Designing a minibinder against a PqqD family protein

The target was a PqqD family protein from Alphaproteobacteria, or possibly one domain of it. Its site combined strands bearing aliphatic and aromatic side chains with neighboring helices and loops containing several aspartates.

Target sequence: MIFPPETVFTRSPDPLTTEIDGDVVMMDLASSAYFNLDSIGAAIWARLETPTRFEDLCGELHARYDAPLDIIRRDVAALLADMLTHGLVRKEAT

Starting minibinder, 88 residues: SRLGPPLKRYELKIRDGRVYVIEYDSATGKRGEEVPAKGNPKVIRMLEKFLDALESGKDPDQVARFEANPELLEALEKMLRRNLALIR

In silico complex, binder last:
């Protein structure tokens, strides 16, 4: 549901990705699955180019967007969980 | 709570020599209906060959050729934009 604050995420190198009008579109070639991230999801994807702690990601989004931190944590955790399930991001061993 | 941006998931399938797009419901994960892909016929034929090879397990080089072909990547981007618009 929620990750420990110190959990580090980064992009998986496996999907083919491109940007379309501020969205990120990703393809998993092994399964022929496609994924789309809109503006906030695209911002998260951009940040994960570098390994990033869950708490830092949420704090940075909280500074940028007018939404309560607890809502941001819940929504970001749900998105990251989905991306983990589909091999789009990785948790780093630390 | 305010919904954040969900991961939108689609699948491409080949059936009877045609490419179809399937949208998954972001909230429930349920698989939607197959909708025929629309776009440039040359691009559709290239995707048909690629998807057929991938599902048949014939040649890993087909996957590598798809990745190494910038023309196919650009065409895939345009097809995805078009199919995102079709799902309204």
């Amino acid at each position: 549901m929620i990750f420990p604050p110190e959990t580090v995420f980064t992009r998986s190198p496996d999907p083919l990705t491109t940007e379309i009008d501020g969205d990120v579109v990703m393809m998993d070639l092994a399964s022929s699955a496609y994924f789309n991230l809109d503006s906030i999801g695209a911002a998260i994807w951009a940040r994960l180019e570098t390994p990033t702690r869950f708490e830092d990601l949420c704090g940075e989004l909280h500074a940028r967007y007018d939404a309560p931190l607890d809502i941001i944590r819940r929504d970001v955790a749900a998105l990251l969980a989905d991306m983990l399930t589909h091999g789009l991001v990785r948790k780093e061993a630390t | 709570s305010r919904l954040g941006p969900p991961l939108k998931r689609y699948e491409l399938k080949i059936r009877d020599g045609r490419v179809y797009v399937i949208e998954y419901d972001s909230a429930t994960g349920k698989r939607g209906e197959e909708v025929p892909a629309k776009g440039n016929p040359k691009v559709i034929r290239m995707l048909e060959k690629f998807l057929d090879a991938l599902e048949s397990g014939k040649d890993p080089d087909q996957v590598a050729r798809f990745e190494a072909n910038p023309e196919l990547l650009e065409a895939l981007e345009k097809m995805l934009r078009r199919n995102l618009a079709l799902i309204r």

All structures were predicted, and every verdict on binding was computed from their interfaces rather than measured.

Initially, the binder's first strand formed backbone hydrogen bonds with target Ser32, Tyr34 and Asn36, while its third helix lay against hydrophobic residues of the target's strands. Each step was compared with the working design, the best so far.

Step 1, R9L, was predicted to be harmful. Arg9, on the binder's first strand, had rested against target Phe35 and His86. The leucine variant could not be placed reliably, so its contacts offered no explanation, and arginine stayed.

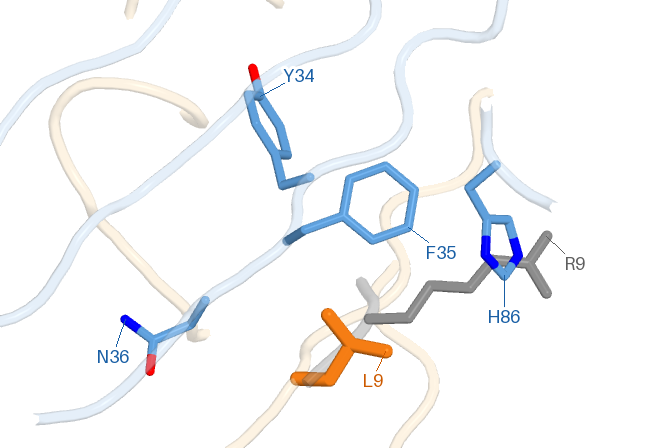
R9L overlaid on the earlier pose, with the old side chain gray, the new one orange, and target Tyr34, Phe35, Asn36 and His86 blue. The close-ups each come from a single predicted structure, whose polar contacts are dashed; the text follows the consensus of the predictions, so the two can differ.

In step 2, M79I was predicted to be harmful. Met79, in the binder's third helix, had no steady target partner, yet isoleucine left the pose uncertain. Its beta-branched shape may have suited the helix poorly, and the edit was dropped.

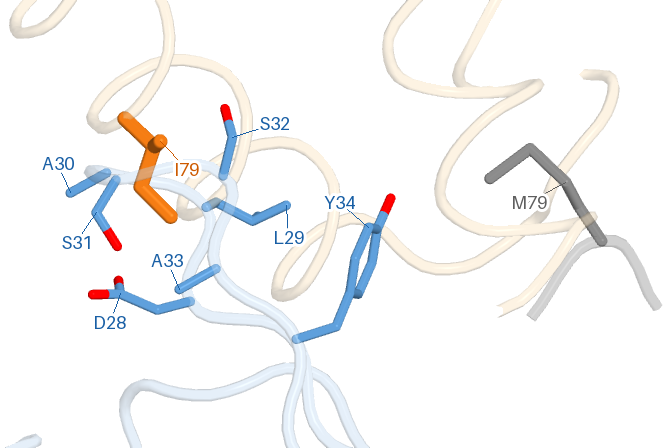
M79I overlaid on the earlier pose, with target Asp28 through Tyr34.

Step 3 tried R9N, which was predicted to be harmful and was discarded. Like leucine, asparagine gave no dependable pose. Perhaps both were too short to replace arginine against target Phe35 and His86.

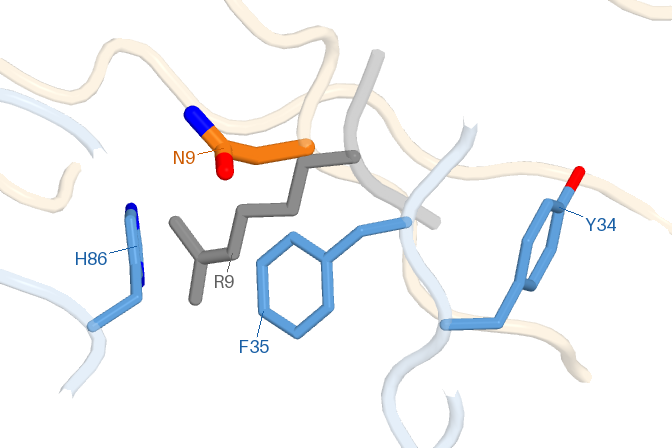
R9N with target Tyr34, Phe35 and His86.

E11Y, in step 4, was predicted to be harmful. Binder Glu11 had only grazed target Ser32 and Ala33 from the first strand. Those faint contacts did not explain why tyrosine left the placement unresolved, and glutamate remained.

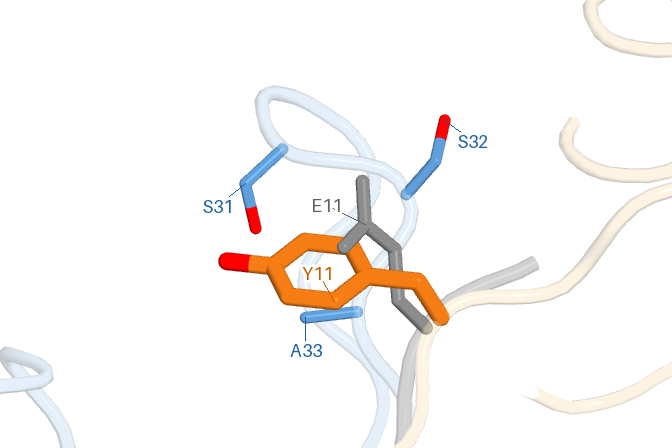
E11Y with target Ser31, Ser32 and Ala33.

Step 5 introduced M79E, predicted to be very helpful. Where methionine had made no steady contact, glutamate touched target Val25 and hydrogen-bonded to Asn36. The pose shifted, bringing binder Gln62 to target Leu29 and binder Arg65 to target Asp14 and Leu16. These gains apparently outweighed the like charge of nearby target Asp23, and the variant became the working design.

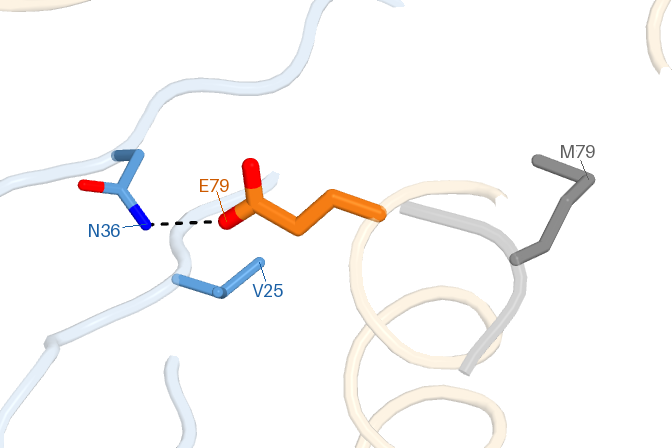
M79E with target Val25 and Asn36, the old binder overlaid on the new pose.

In step 6, L76F was predicted to be very harmful. Leu76, in the binder's third helix, had fitted against target Met27 and Tyr34. Phenylalanine yielded no trustworthy pose, possibly because its rigid ring was too bulky there, and was rejected.

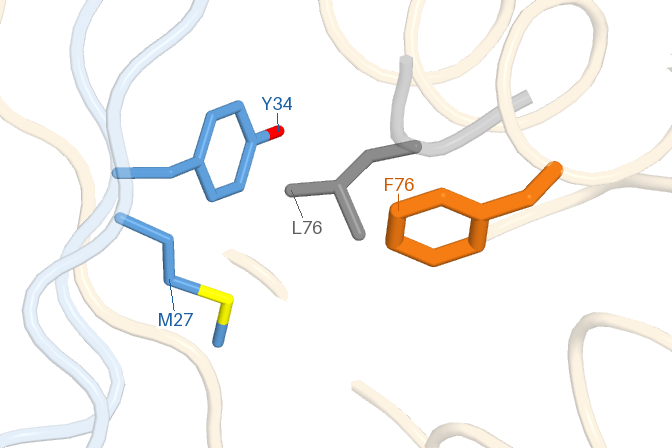
L76F overlaid on the earlier pose, with target Met27 and Tyr34.

Step 7 paired R9F with F50Y and was predicted to be harmless, though no improvement. Binder Phe9 kept arginine's packing partners and added target Ala33, but lost a hydrogen bond to His86. In the binder's first helix, Tyr50 extended beyond target Leu29 to Met27 and Ser32, hydrogen-bonding to the target backbone. Binder Arg65 and Asn69 lost contacts, perhaps cancelling the gains. Neither edit was kept.

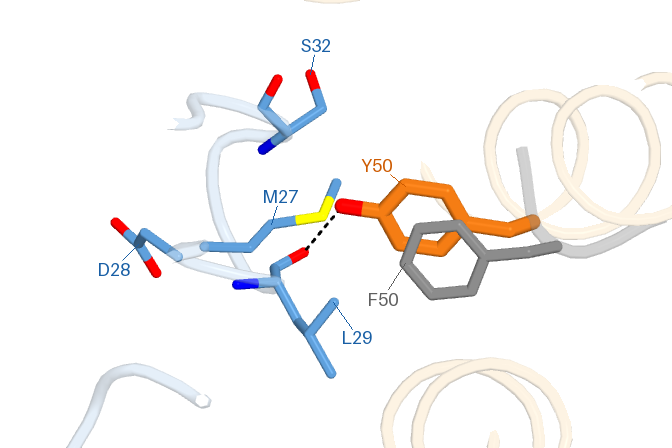
F50Y with target Met27, Asp28, Leu29 and Ser32.

P6E, in step 8, was predicted to be helpful and was carried forward. Pro6, in the binder's opening loop, had merely brushed target Asn36. Glutamate, which has the backbone NH that proline lacks, formed main-chain hydrogen bonds with target Asp38 despite their like charges. Binder Gly4 also reached target Asp75, and binder Pro5 met target Ile40 and Ile44. The benefit therefore probably owed more to the backbone than to the charge.

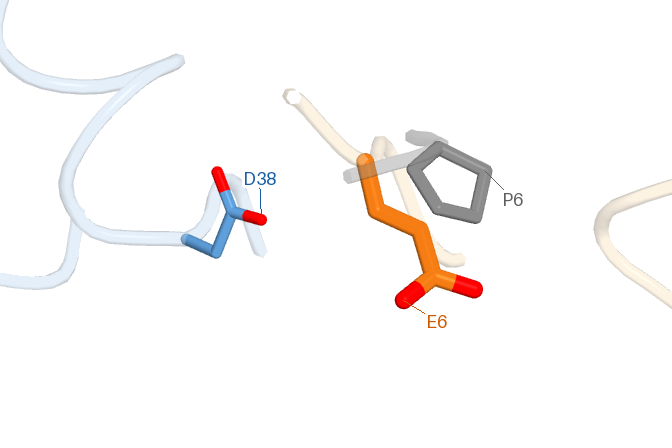
P6E with target Asp38.

Step 9 combined R9Y and K78A, together predicted to be very harmful. Binder Tyr9 added target Ala33 to arginine's partners, while Ala78 in the third helix gave up a faint contact with target Ile20. The pose moved, separating binder Val21 and Leu80 from target Tyr34. Neither edit could be blamed alone, and both were dropped.

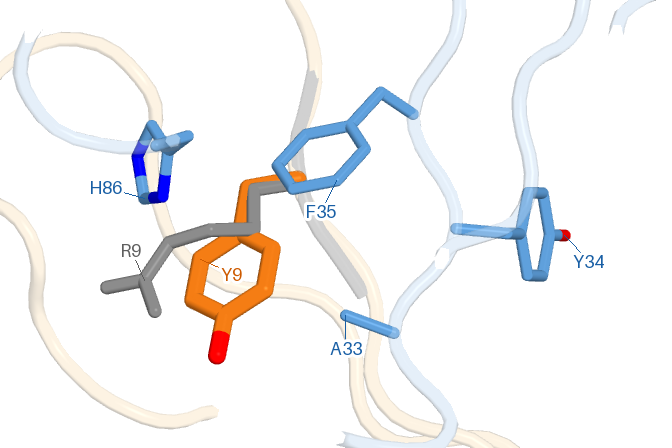
R9Y with target Ala33, Tyr34, Phe35 and His86.

In step 10, Y10W and L80F were jointly predicted to be helpful. Binder Trp10 preserved the strand pairing and packing with target Tyr34 and added a hydrogen bond to Asn36. In the binder's third helix, Phe80 spanned target Leu16, Met27 and Tyr34, whereas leucine had reached only Tyr34. The pose shifted, costing a backbone bond to target Ser32, but binder Arg45 gained a salt bridge to target Asp21, and binder Phe50 settled across the target's strands. Both edits entered the working design.

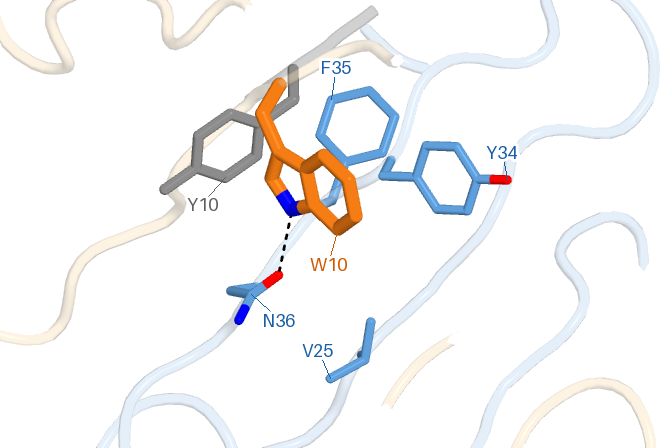
Y10W with target Val25, Tyr34, Phe35 and Asn36.

Step 11, L12I with F50E, was predicted to be very harmful. At binder position 12, on the first strand, either side chain touched target Tyr34. Binder Phe50, however, had covered target Leu16 to Thr18, Val25 to Met27 and Tyr34, a patch that glutamate only skimmed. Placing a charge on this largely nonpolar surface was the likelier cause, and the pair was discarded.

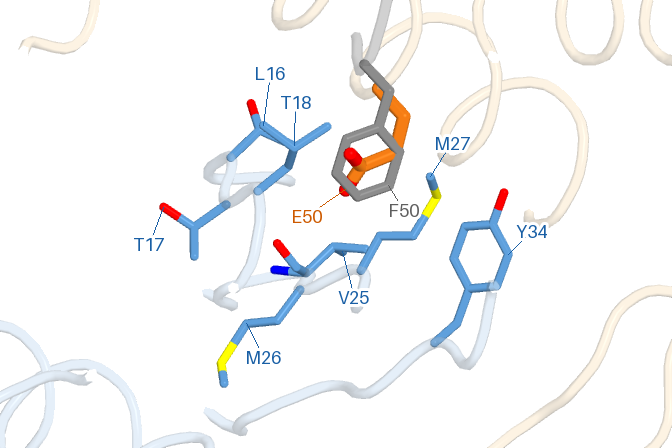
F50E with target Leu16 to Thr18, Val25 to Met27 and Tyr34.

P5K, in step 12, was predicted to be very harmful. Binder Pro5 had nestled among target Ile40, Ile44 and Leu79, whereas lysine retained only Ile40. The compact ring probably both fitted these hydrophobic helices and steadied the binder's loop. Proline stayed.

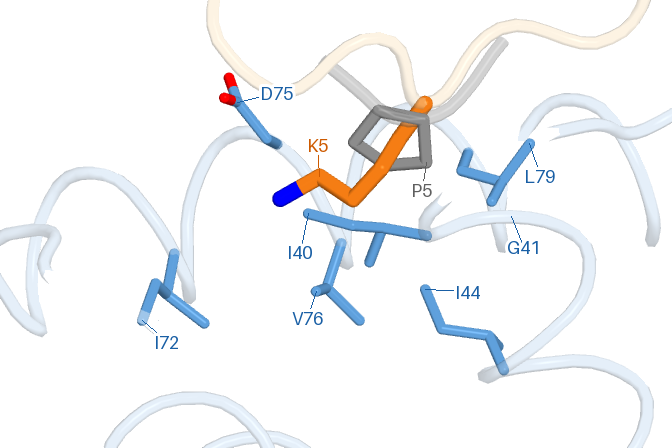
P5K with target residues including Ile40, Ile44, Asp75 and Leu79.

Step 13 tried R65I, predicted to be very harmful. From the binder's second helix, Arg65 had hydrogen-bonded to the backbone of target Pro13 and Asp14, formed a salt bridge with Asp14 and leaned on Leu29. Isoleucine, short and uncharged, made no lasting contact and was rejected.

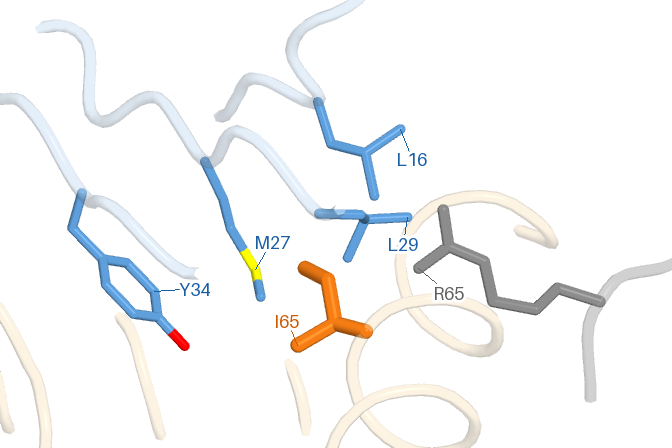
R65I with target Leu16, Met27, Leu29 and Tyr34, the old binder overlaid on the new pose.

In step 14, the reversal W10Y was predicted to be very harmful. Tyrosine still paired with target Tyr34 but lost the bond to Asn36. As the pose shifted, binder Arg45 left target Asp21, and binder Met46 left target Ile20 and Val25. Because binder Phe80 was unchanged, this step isolated the value of tryptophan in that setting, and it was retained.

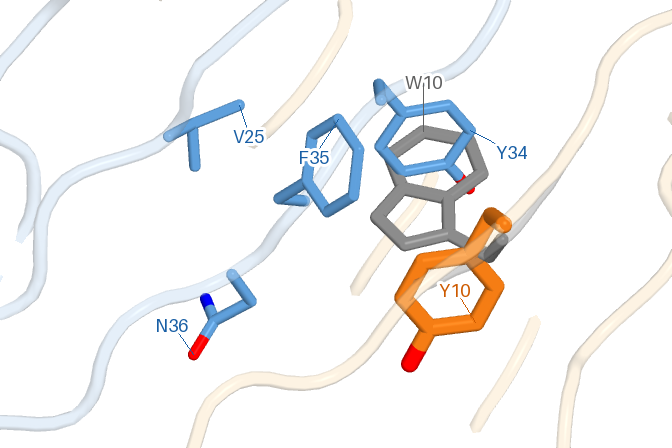
W10Y with target Val25, Tyr34, Phe35 and Asn36.

L7H, in step 15, was predicted to be very harmful. Leu7, on the binder's first strand, had sat among target Phe35, Leu37, Asp82, Met83 and Leu88. Histidine hydrogen-bonded to Asp82 and reached target Leu79 but abandoned Phe35, Met83 and Leu88. The polar bond apparently could not repay the lost hydrophobic packing, so leucine remained.

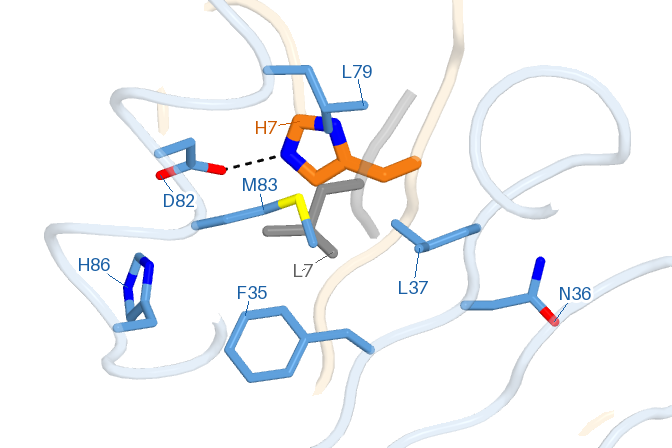
L7H with target residues including Phe35, Leu37, Leu79, Asp82 and Met83.

Step 16 introduced K49L, predicted to be very harmful. Lys49, in the binder's first helix, had lain along target Thr18 and Ile20 and hydrogen-bonded to the backbone of Glu19. Leucine, lacking that reach and the amino group, held only Ile20 and was not adopted.

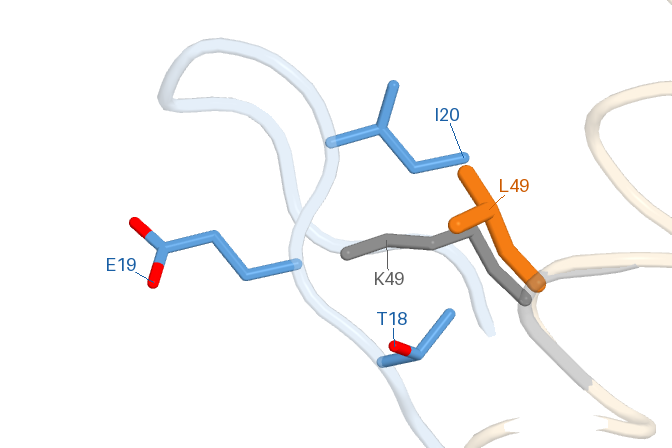
K49L with target Thr18, Glu19 and Ile20.

In step 17, F50I and F66Y were together predicted to be very harmful. Binder Ile50 retained only target Val25, Met27 and Tyr34, and neighboring binder Lys49 lost its hydrogen bond. In the binder's second helix, Tyr66 gave up a marginal contact with target Leu16. Hydrophobicity alone seemed insufficient at position 50, although the pairing left this uncertain. Neither edit was kept.

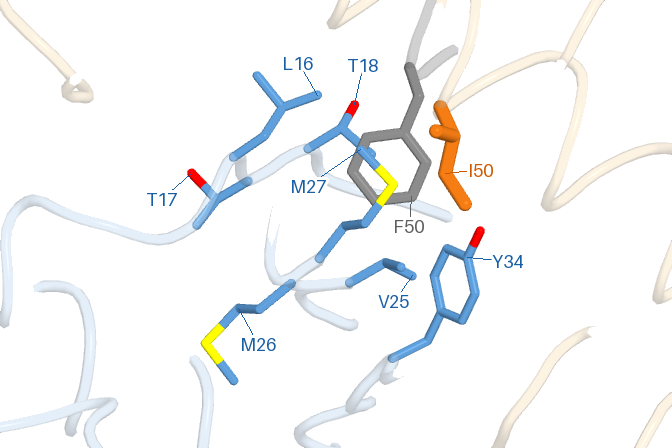
F50I with target Leu16 to Thr18, Val25 to Met27 and Tyr34.

Step 18, L3Y with L7Q, was predicted to be very harmful. Leu3, in the binder's opening loop, had contacted target Ile40, Tyr65, Ile72 and Asp75, while binder Leu7 occupied the pocket beside target Phe35. Changing both hydrophobic anchors left no credible pose from which to separate their effects, and the pair was dropped.

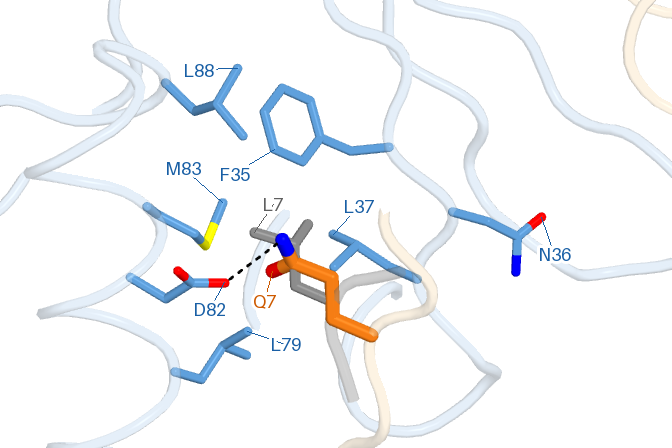
L7Q with target residues including Phe35, Leu37, Asp82, Met83 and Leu88.

The best design overall carried P6E, Y10W, M79E and L80F, and was predicted to bind far better than the start.

Final sequence: SRLGPELKRWELKIRDGRVYVIEYDSATGKRGEEVPAKGNPKVIRMLEKFLDALESGKDPDQVARFEANPELLEALEKEFRRNLALIR

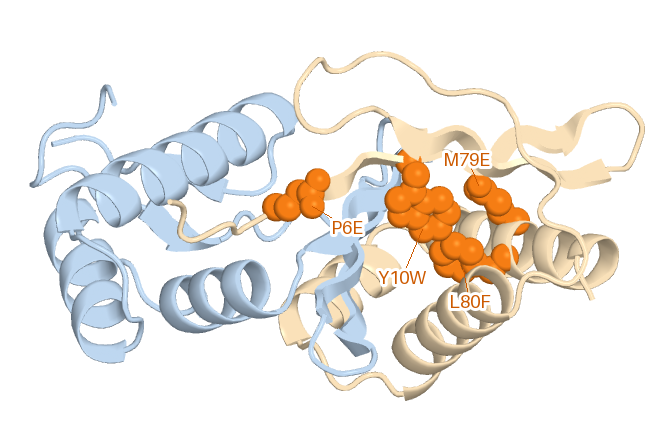
The final complex, with the target pale blue, the binder pale orange and side chains differing from the start as orange spheres.

Overall, the predictions favored a binder strand paired with target Tyr34 and Asn36, carrying leucine at position 7, tryptophan at 10 and arginine at 9, although phenylalanine was tolerated at 9 alongside F50Y. In the preceding loop, they favored nonpolar Leu3 and Pro5 against the target's helices and a backbone able to hydrogen-bond at 6. Over the target's hydrophobic strands, the preferred binder placed aromatic Phe50 and Phe80 beside the smaller Leu76, while its long, basic Arg45, Lys49 and Arg65 reached acidic groups or the target backbone. Binder Glu79 helped when introduced, but was no longer a steady contact in the final pose.

The predictions disfavored polar replacements at the hydrophobic anchors, extra bulk at 76, and shorter nonpolar side chains in place of binder Arg9, Lys49 or Arg65.